Scientist: The target is a bacterial flavin reductase like domain-containing protein: MEDLREVMRHWVTGVSVVTAELEGRIHGMTVGSFVSISIDPPRIIVTLGNQTRTHKMVTQSGLFGVTFLTAEQQSVADRFAGVIPDEGDRMDGIEILRLAQNIPVIADGLGEMACRVIHQYNMPNSTLFVGEVLEARKEDKSTALIYGNRNYHPLEL

The starting design is an 86-residue minibinder: GVENMDLDELKERVEELEEEAEGITEETVEEVADTAQDLLEYLYANYGDGFLIDHLEVDDDDDVDEAKDKARRITNSIYNQYDVDR

How does it sit?

Colleague: Every structure and outcome here is computed from modelled complexes, not measured. The binder's third helix lies against target Val31, Tyr147 and Arg150. Its fourth helix hydrogen-bonds to target Arg53 and the backbone around Gly82, while its second reaches target Arg5 and Gln51. Each round is compared with the incumbent, the best design so far.

Scientist: Binder Asn46, in helix 2, only grazes target Gly49. Would N46L be a gain or a loss for binding?

Colleague: A large predicted loss. Leucine packs against target Gly49 and Thr52, but binder Tyr42 and Asn76 lose hydrogen bonds to the target. The new packing may come at the cost of shifting the binder.

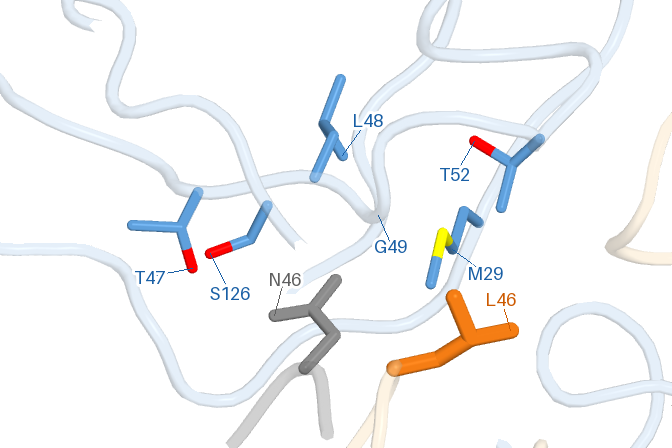
N46L near target Gly49 and Thr52, with the old side chain gray, the new one orange and target residues blue. Throughout, dashed lines are the polar contacts of just the one model drawn; only those that persist from model to model count as bonds in the text.

Scientist: Loop residue Gly48 brushes target Thr47, Glu57 forms salt bridges with target Arg9 and Arg150, and Ser77 hydrogen-bonds to target Ala81 and Gly82. How do G48D, E57D and S77F together change binding?

Colleague: They erode it, in the prediction. Phe77 packs on target Ala81 and Gly82, Asp48 makes little contact, and Asp57 loses both salt bridges. The shorter acid may not reach, though no substitution is isolated.

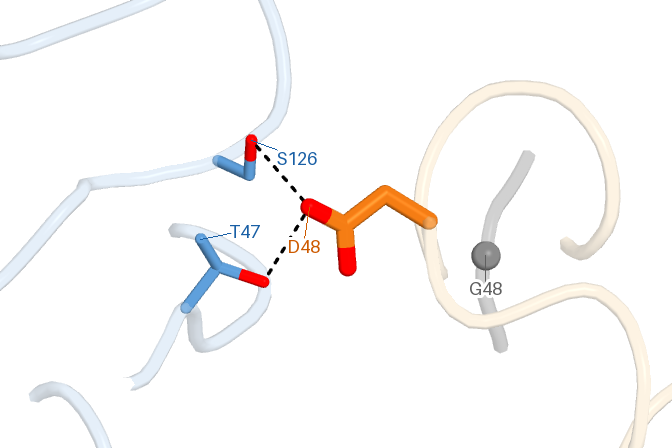
G48D near target Thr47 and Ser126, with the old binder laid onto the new pose.

Scientist: Glu41 pairs with target Arg5, Asn46 skims target Gly49, and Phe51 rests on target Met8. Would E41Y, N46R and F51L tighten or loosen the grip?

Colleague: Loosen it, as modelled. Arg46 hydrogen-bonds to target Asn125, but Tyr41 gives up the salt bridge and Leu51 leaves target Met8. Those losses plausibly outweigh the gain.

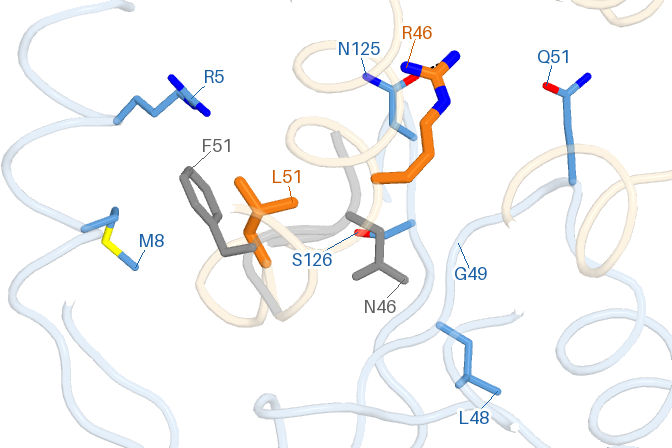
N46R and F51L among target Arg5, Met8 and Asn125.

Scientist: Asp54, in helix 3, hydrogen-bonds to target Tyr147 and Arg150. Arg73, in helix 4, pairs with target Asp78. Is the D54L, R73Q variant worth synthesizing for tighter binding?

Colleague: No, it is predicted to bind worse. Both new residues hardly meet the target. Each removes a charge that complements the surface opposite, so either could be responsible.

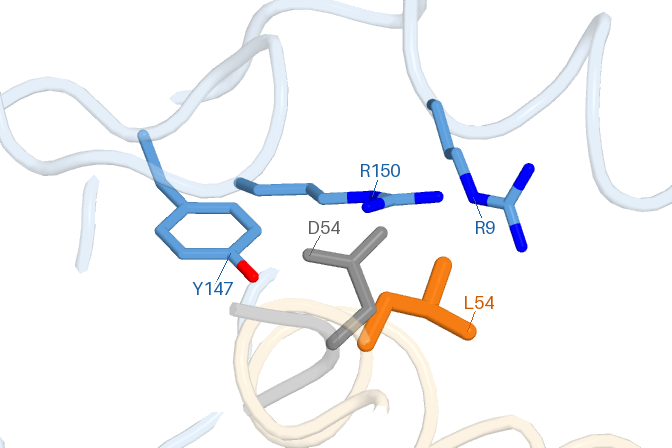
D54L beside target Arg9, Tyr147 and Arg150.

Scientist: Take that same Asp54, held by target Tyr147 and Arg150. Is D54E alone a gain or a loss?

Colleague: A large computed loss. The variant finds no reliable placement on the target, so contacts cannot explain it. Keeping the charge is apparently not enough in this design.

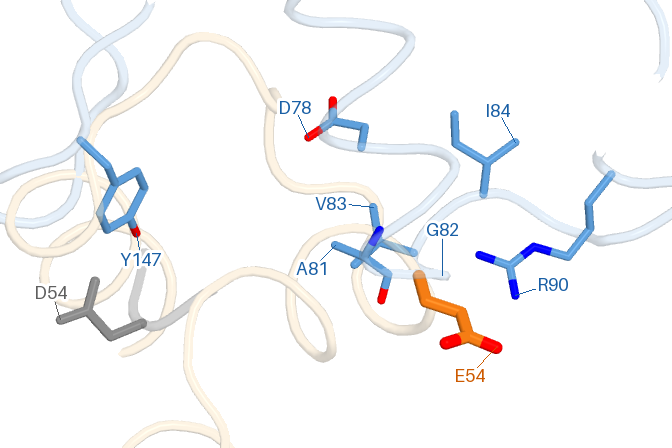
D54E laid onto the earlier design's pose, with target Asp78, Val83 and Tyr147.

Scientist: In helix 3, Phe51 touches target Met8, and Leu52 covers target Thr30, Val31, Gly32 and Tyr147. What do F51T and L52M do to binding?

Colleague: They are predicted to boost it, and both enter the incumbent. Thr51 keeps the Met8 contact and adds a backbone hydrogen bond to target Tyr147, while Met52 reaches target Val15. Flexible methionine may fit this largely hydrophobic patch better, but the pair shares the credit.

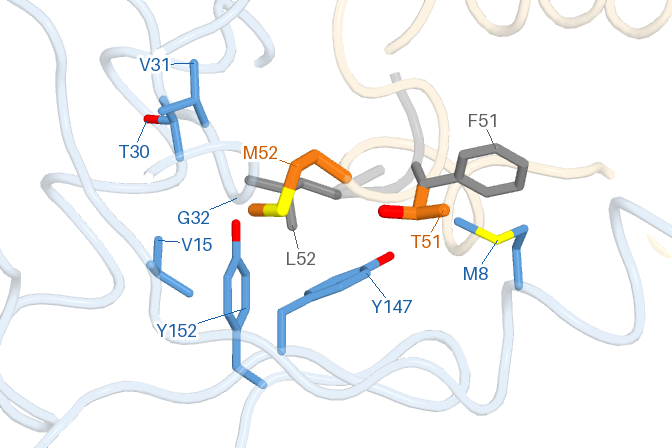
F51T and L52M with target Met8, Val15, Val31 and Tyr147.

Scientist: His55, in the same helix, hydrogen-bonds to target Tyr147 and packs against it and Arg150. Would H55Q tighten or loosen the grip?

Colleague: Tighten it, by the prediction, so Gln55 is carried forward. It keeps the backbone bond and packing with target Tyr147, and binder Met52 gains contacts with target Thr30, Tyr147 and Tyr152. Removing the rigid ring may let the helix settle.

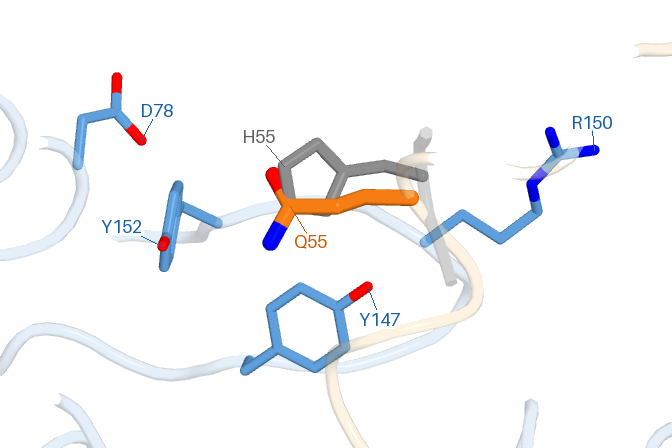
H55Q beside target Tyr147, Arg150 and Tyr152.

Scientist: Given Gln55's backbone bond and packing with target Tyr147, is Q55I worth making for tighter binding?

Colleague: No, its predicted binding is far worse. Isoleucine scarcely reaches Tyr147, and binder Tyr47 loses the hydrogen bonds it has by now formed with target Thr30 and Gly49. Branching close to the backbone may unseat the helix.

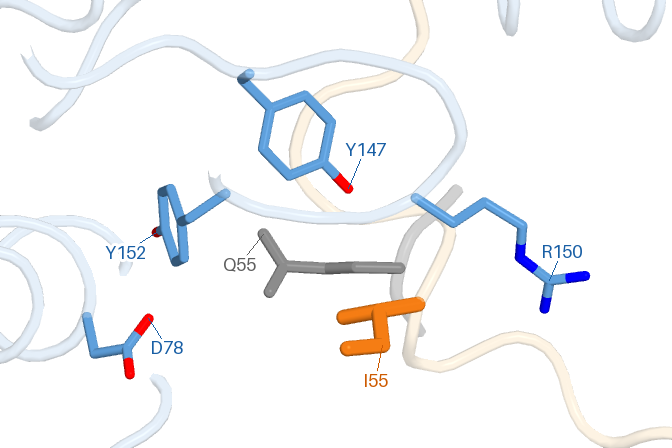
Q55I beside target Tyr147, Arg150 and Tyr152.

Scientist: Loop residue Asp49 hydrogen-bonds to target Ser33, Met52 sits among target Val15, Thr30, Tyr147 and Tyr152, and Gln55 holds target Tyr147. Are D49G, M52V and Q55R a gain or a loss?

Colleague: A large loss, as computed. Val52 keeps the same partners and Arg55 gains a salt bridge to target Asp78. But Gly49 lets go of target Ser33, and binder Tyr47 loses its hydrogen bonds. Glycine may slacken that loop, though all three remain suspects.

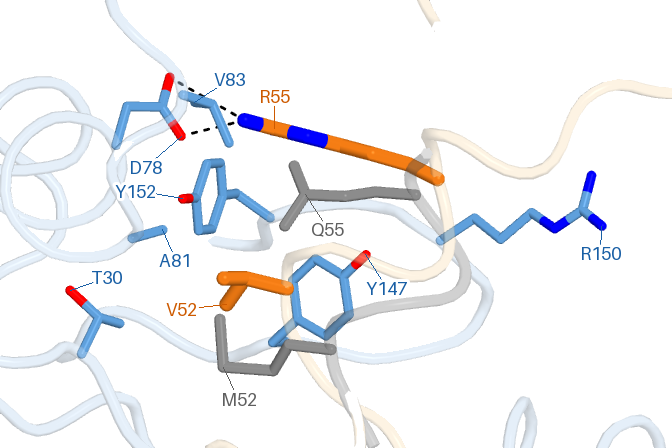
M52V and Q55R with target Thr30, Asp78, Tyr147 and Tyr152.

Scientist: Asp83, in the binder's tail, forms a salt bridge with target Arg53. How does D83K change binding?

Colleague: It erodes predicted binding sharply. Lysine packs against target Gln51 and Arg53, but the salt bridge is gone. Putting a positive charge beside arginine is the likely cost.

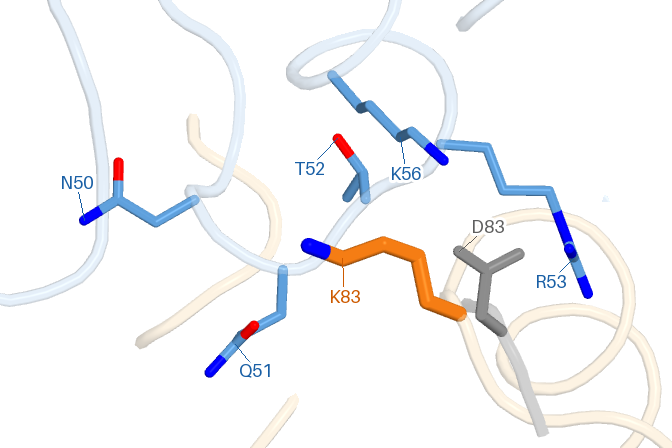
D83K beside target Gln51, Arg53 and Lys56.

Scientist: Loop residue Tyr47 lies on target Met29 and bonds to target Thr30 and Gly49. Met52 occupies the patch by target Val15 and Tyr147. Would Y47W and M52F tighten or loosen the grip?

Colleague: Loosen it greatly, the prediction says. Both rings touch more of the target, yet binder residues 52 and 55 lose their backbone bonds to target Tyr147. The added bulk may displace helix 3.

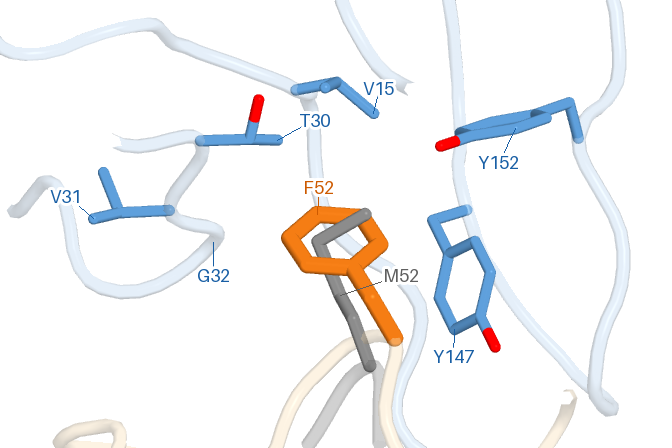
M52F among target Val15, Thr30, Val31, Tyr147 and Tyr152.

Scientist: Gly23 has no lasting target contact, Asp54 bonds to target Tyr147 and Arg150, and Ser77 to target Ala81 and Gly82. Is the G23D, D54E, S77M variant worth synthesizing?

Colleague: Yes, it is predicted to bind better and becomes the incumbent. Glu54 forms a salt bridge with target Arg9, Met77 packs on target Val83, and Asp23 stays clear of the interface. Either new contact could help. D54E alone fared badly earlier, so its effect probably depends on its companions or the intervening changes to helix 3.

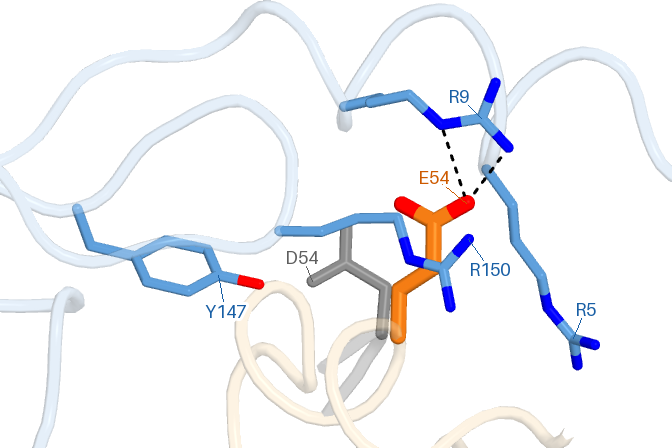
D54E with target Arg9, Tyr147 and Arg150.

Scientist: Asn46 now touches target Asn125, Met52 covers target Val15, Thr30, Val31 and Tyr147, and Gln55 leans on target Tyr147 and Arg150. Gain or loss for N46V, M52Y and Q55M?

Colleague: A large predicted loss. Val46 still touches Asn125, and Tyr52 and Met55 both reach target Tyr152. However, Tyr52 leaves target Val15, and binder Tyr47 loses its bond to target Gly49. A ring at 52 may fit poorly, but these contacts don't settle it.

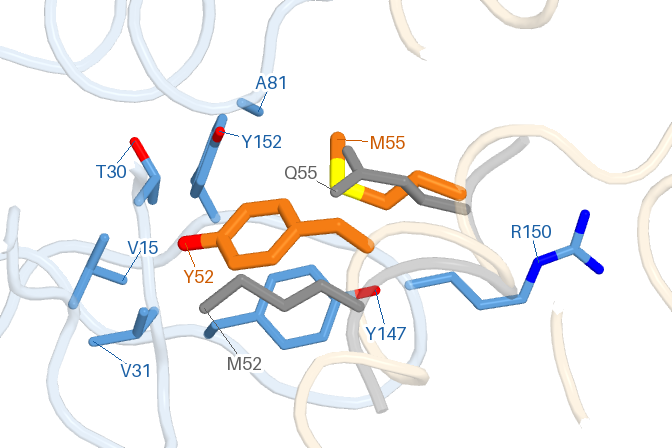
M52Y and Q55M with target Val15, Tyr147, Arg150 and Tyr152.

Scientist: Asp85, in the tail, has no persistent contact with the target. What does D85E do?

Colleague: It leaves predicted binding about as is, and the incumbent stays. Glutamate makes no steady contact either, so the extra length presumably has nothing to act on.

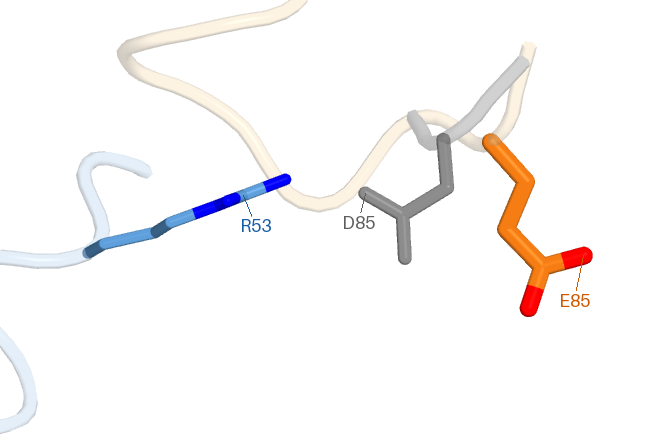
D85E with target Arg53.

Scientist: Leu7, in helix 1, packs on target Gln51. Tyr47 contacts target Met29, Thr30 and Gly49. Would L7V and Y47W tighten or loosen the grip?

Colleague: Loosen it, as modelled. The shorter valine loses Gln51. Tryptophan gains target Ala81 but drops the backbone bond to target Gly49 and the packing on Thr30. Either substitution could account for the decline.

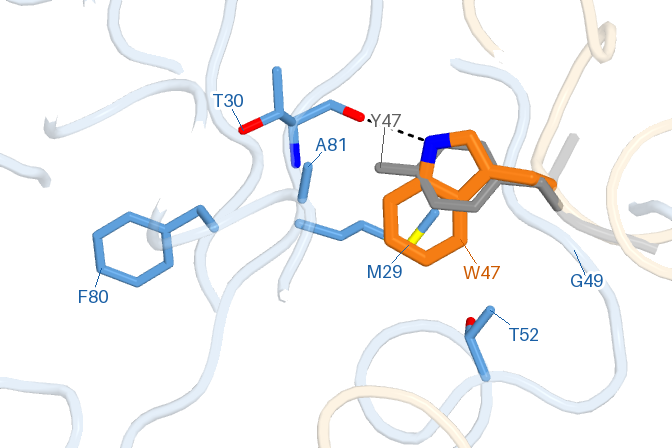
Y47W among target Met29, Thr30, Gly49 and Ala81.

Scientist: Leu56, in helix 3, just brushes target Val83, and binder Asp83 pairs with target Arg53. Is L56V with D83N worth making?

Colleague: No, it is expected to bind far worse. Val56 remains marginal, Asn83 offers Arg53 only a hydrogen bond, and binder Arg73 loses its salt bridge to target Asp78. Together with D83K, this suggests the negative charge matters, though L56V may contribute.

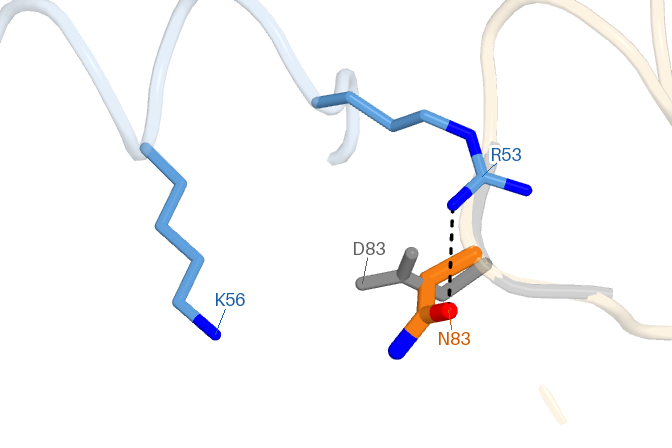
D83N beside target Arg53 and Lys56.

Scientist: Glu41 pairs with target Arg5, Tyr82 packs on target Gln51 and Thr52, and Asp83 pairs with target Arg53. Would E41K, Y82R and D83L be a gain or a loss?

Colleague: A large computed loss. Lys41 and Leu83 lose steady contact. Arg82 finds target Asp86 but also sits near the like charge of target Arg53. Breaking two salt bridges while adding repulsion probably explains it.

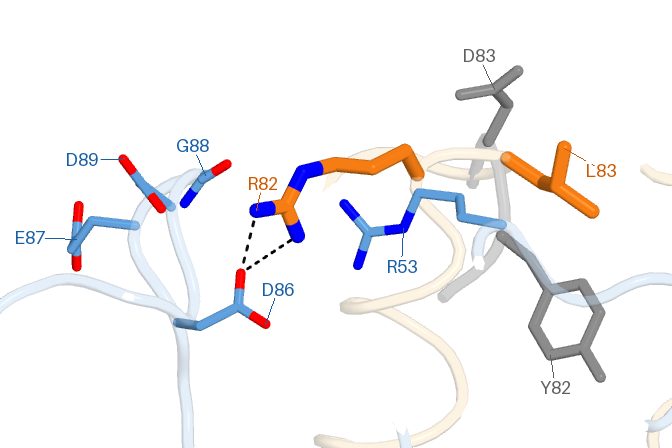
Y82R and D83L near target Arg53 and Asp86, with the old binder laid onto the new pose.

Scientist: Which design comes out best?

Colleague: The one carrying G23D, F51T, L52M, D54E, H55Q and S77M. It has a confidently modelled interface and is predicted to bind far better than the start: GVENMDLDELKERVEELEEEAEDITEETVEEVADTAQDLLEYLYANYGDGTMIEQLEVDDDDDVDEAKDKARRITNMIYNQYDVDR

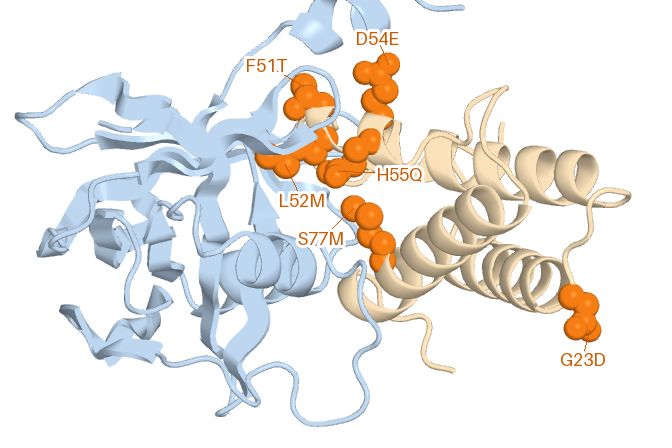
The final complex, with the target pale blue, the binder pale orange and side chains that differ from the start as orange spheres.

Scientist: So what does this target want from a binder?

Colleague: The predictions favor acids facing its arginines: binder Glu41 at Arg5, Glu54 at Arg9, Asp59 at Arg150 and, with the clearest evidence, Asp83 at Arg53. Glutamate at 54 is favored only in the later design. On the hydrophobic patch around target Val15 and Val31, they favor flexible Met52 alongside small Thr51, with Gln55 against target Tyr147.

They also favor keeping binder Tyr47 and Asp49 bonded to the target backbone, Arg73 opposite target Asp78, and Met77 on target Val83. Polar Asn76, Asn80 and Gln81 anchor helix 4, though none is varied here.

Avoid removing the acid at binder position 83, isoleucine at 55 and leucine at 46. Tryptophan at 47 and aromatic rings at 52 also look unfavorable, but appear only in combinations. Extra packing is seldom predicted to pay when it costs existing hydrogen bonds or salt bridges across several positions.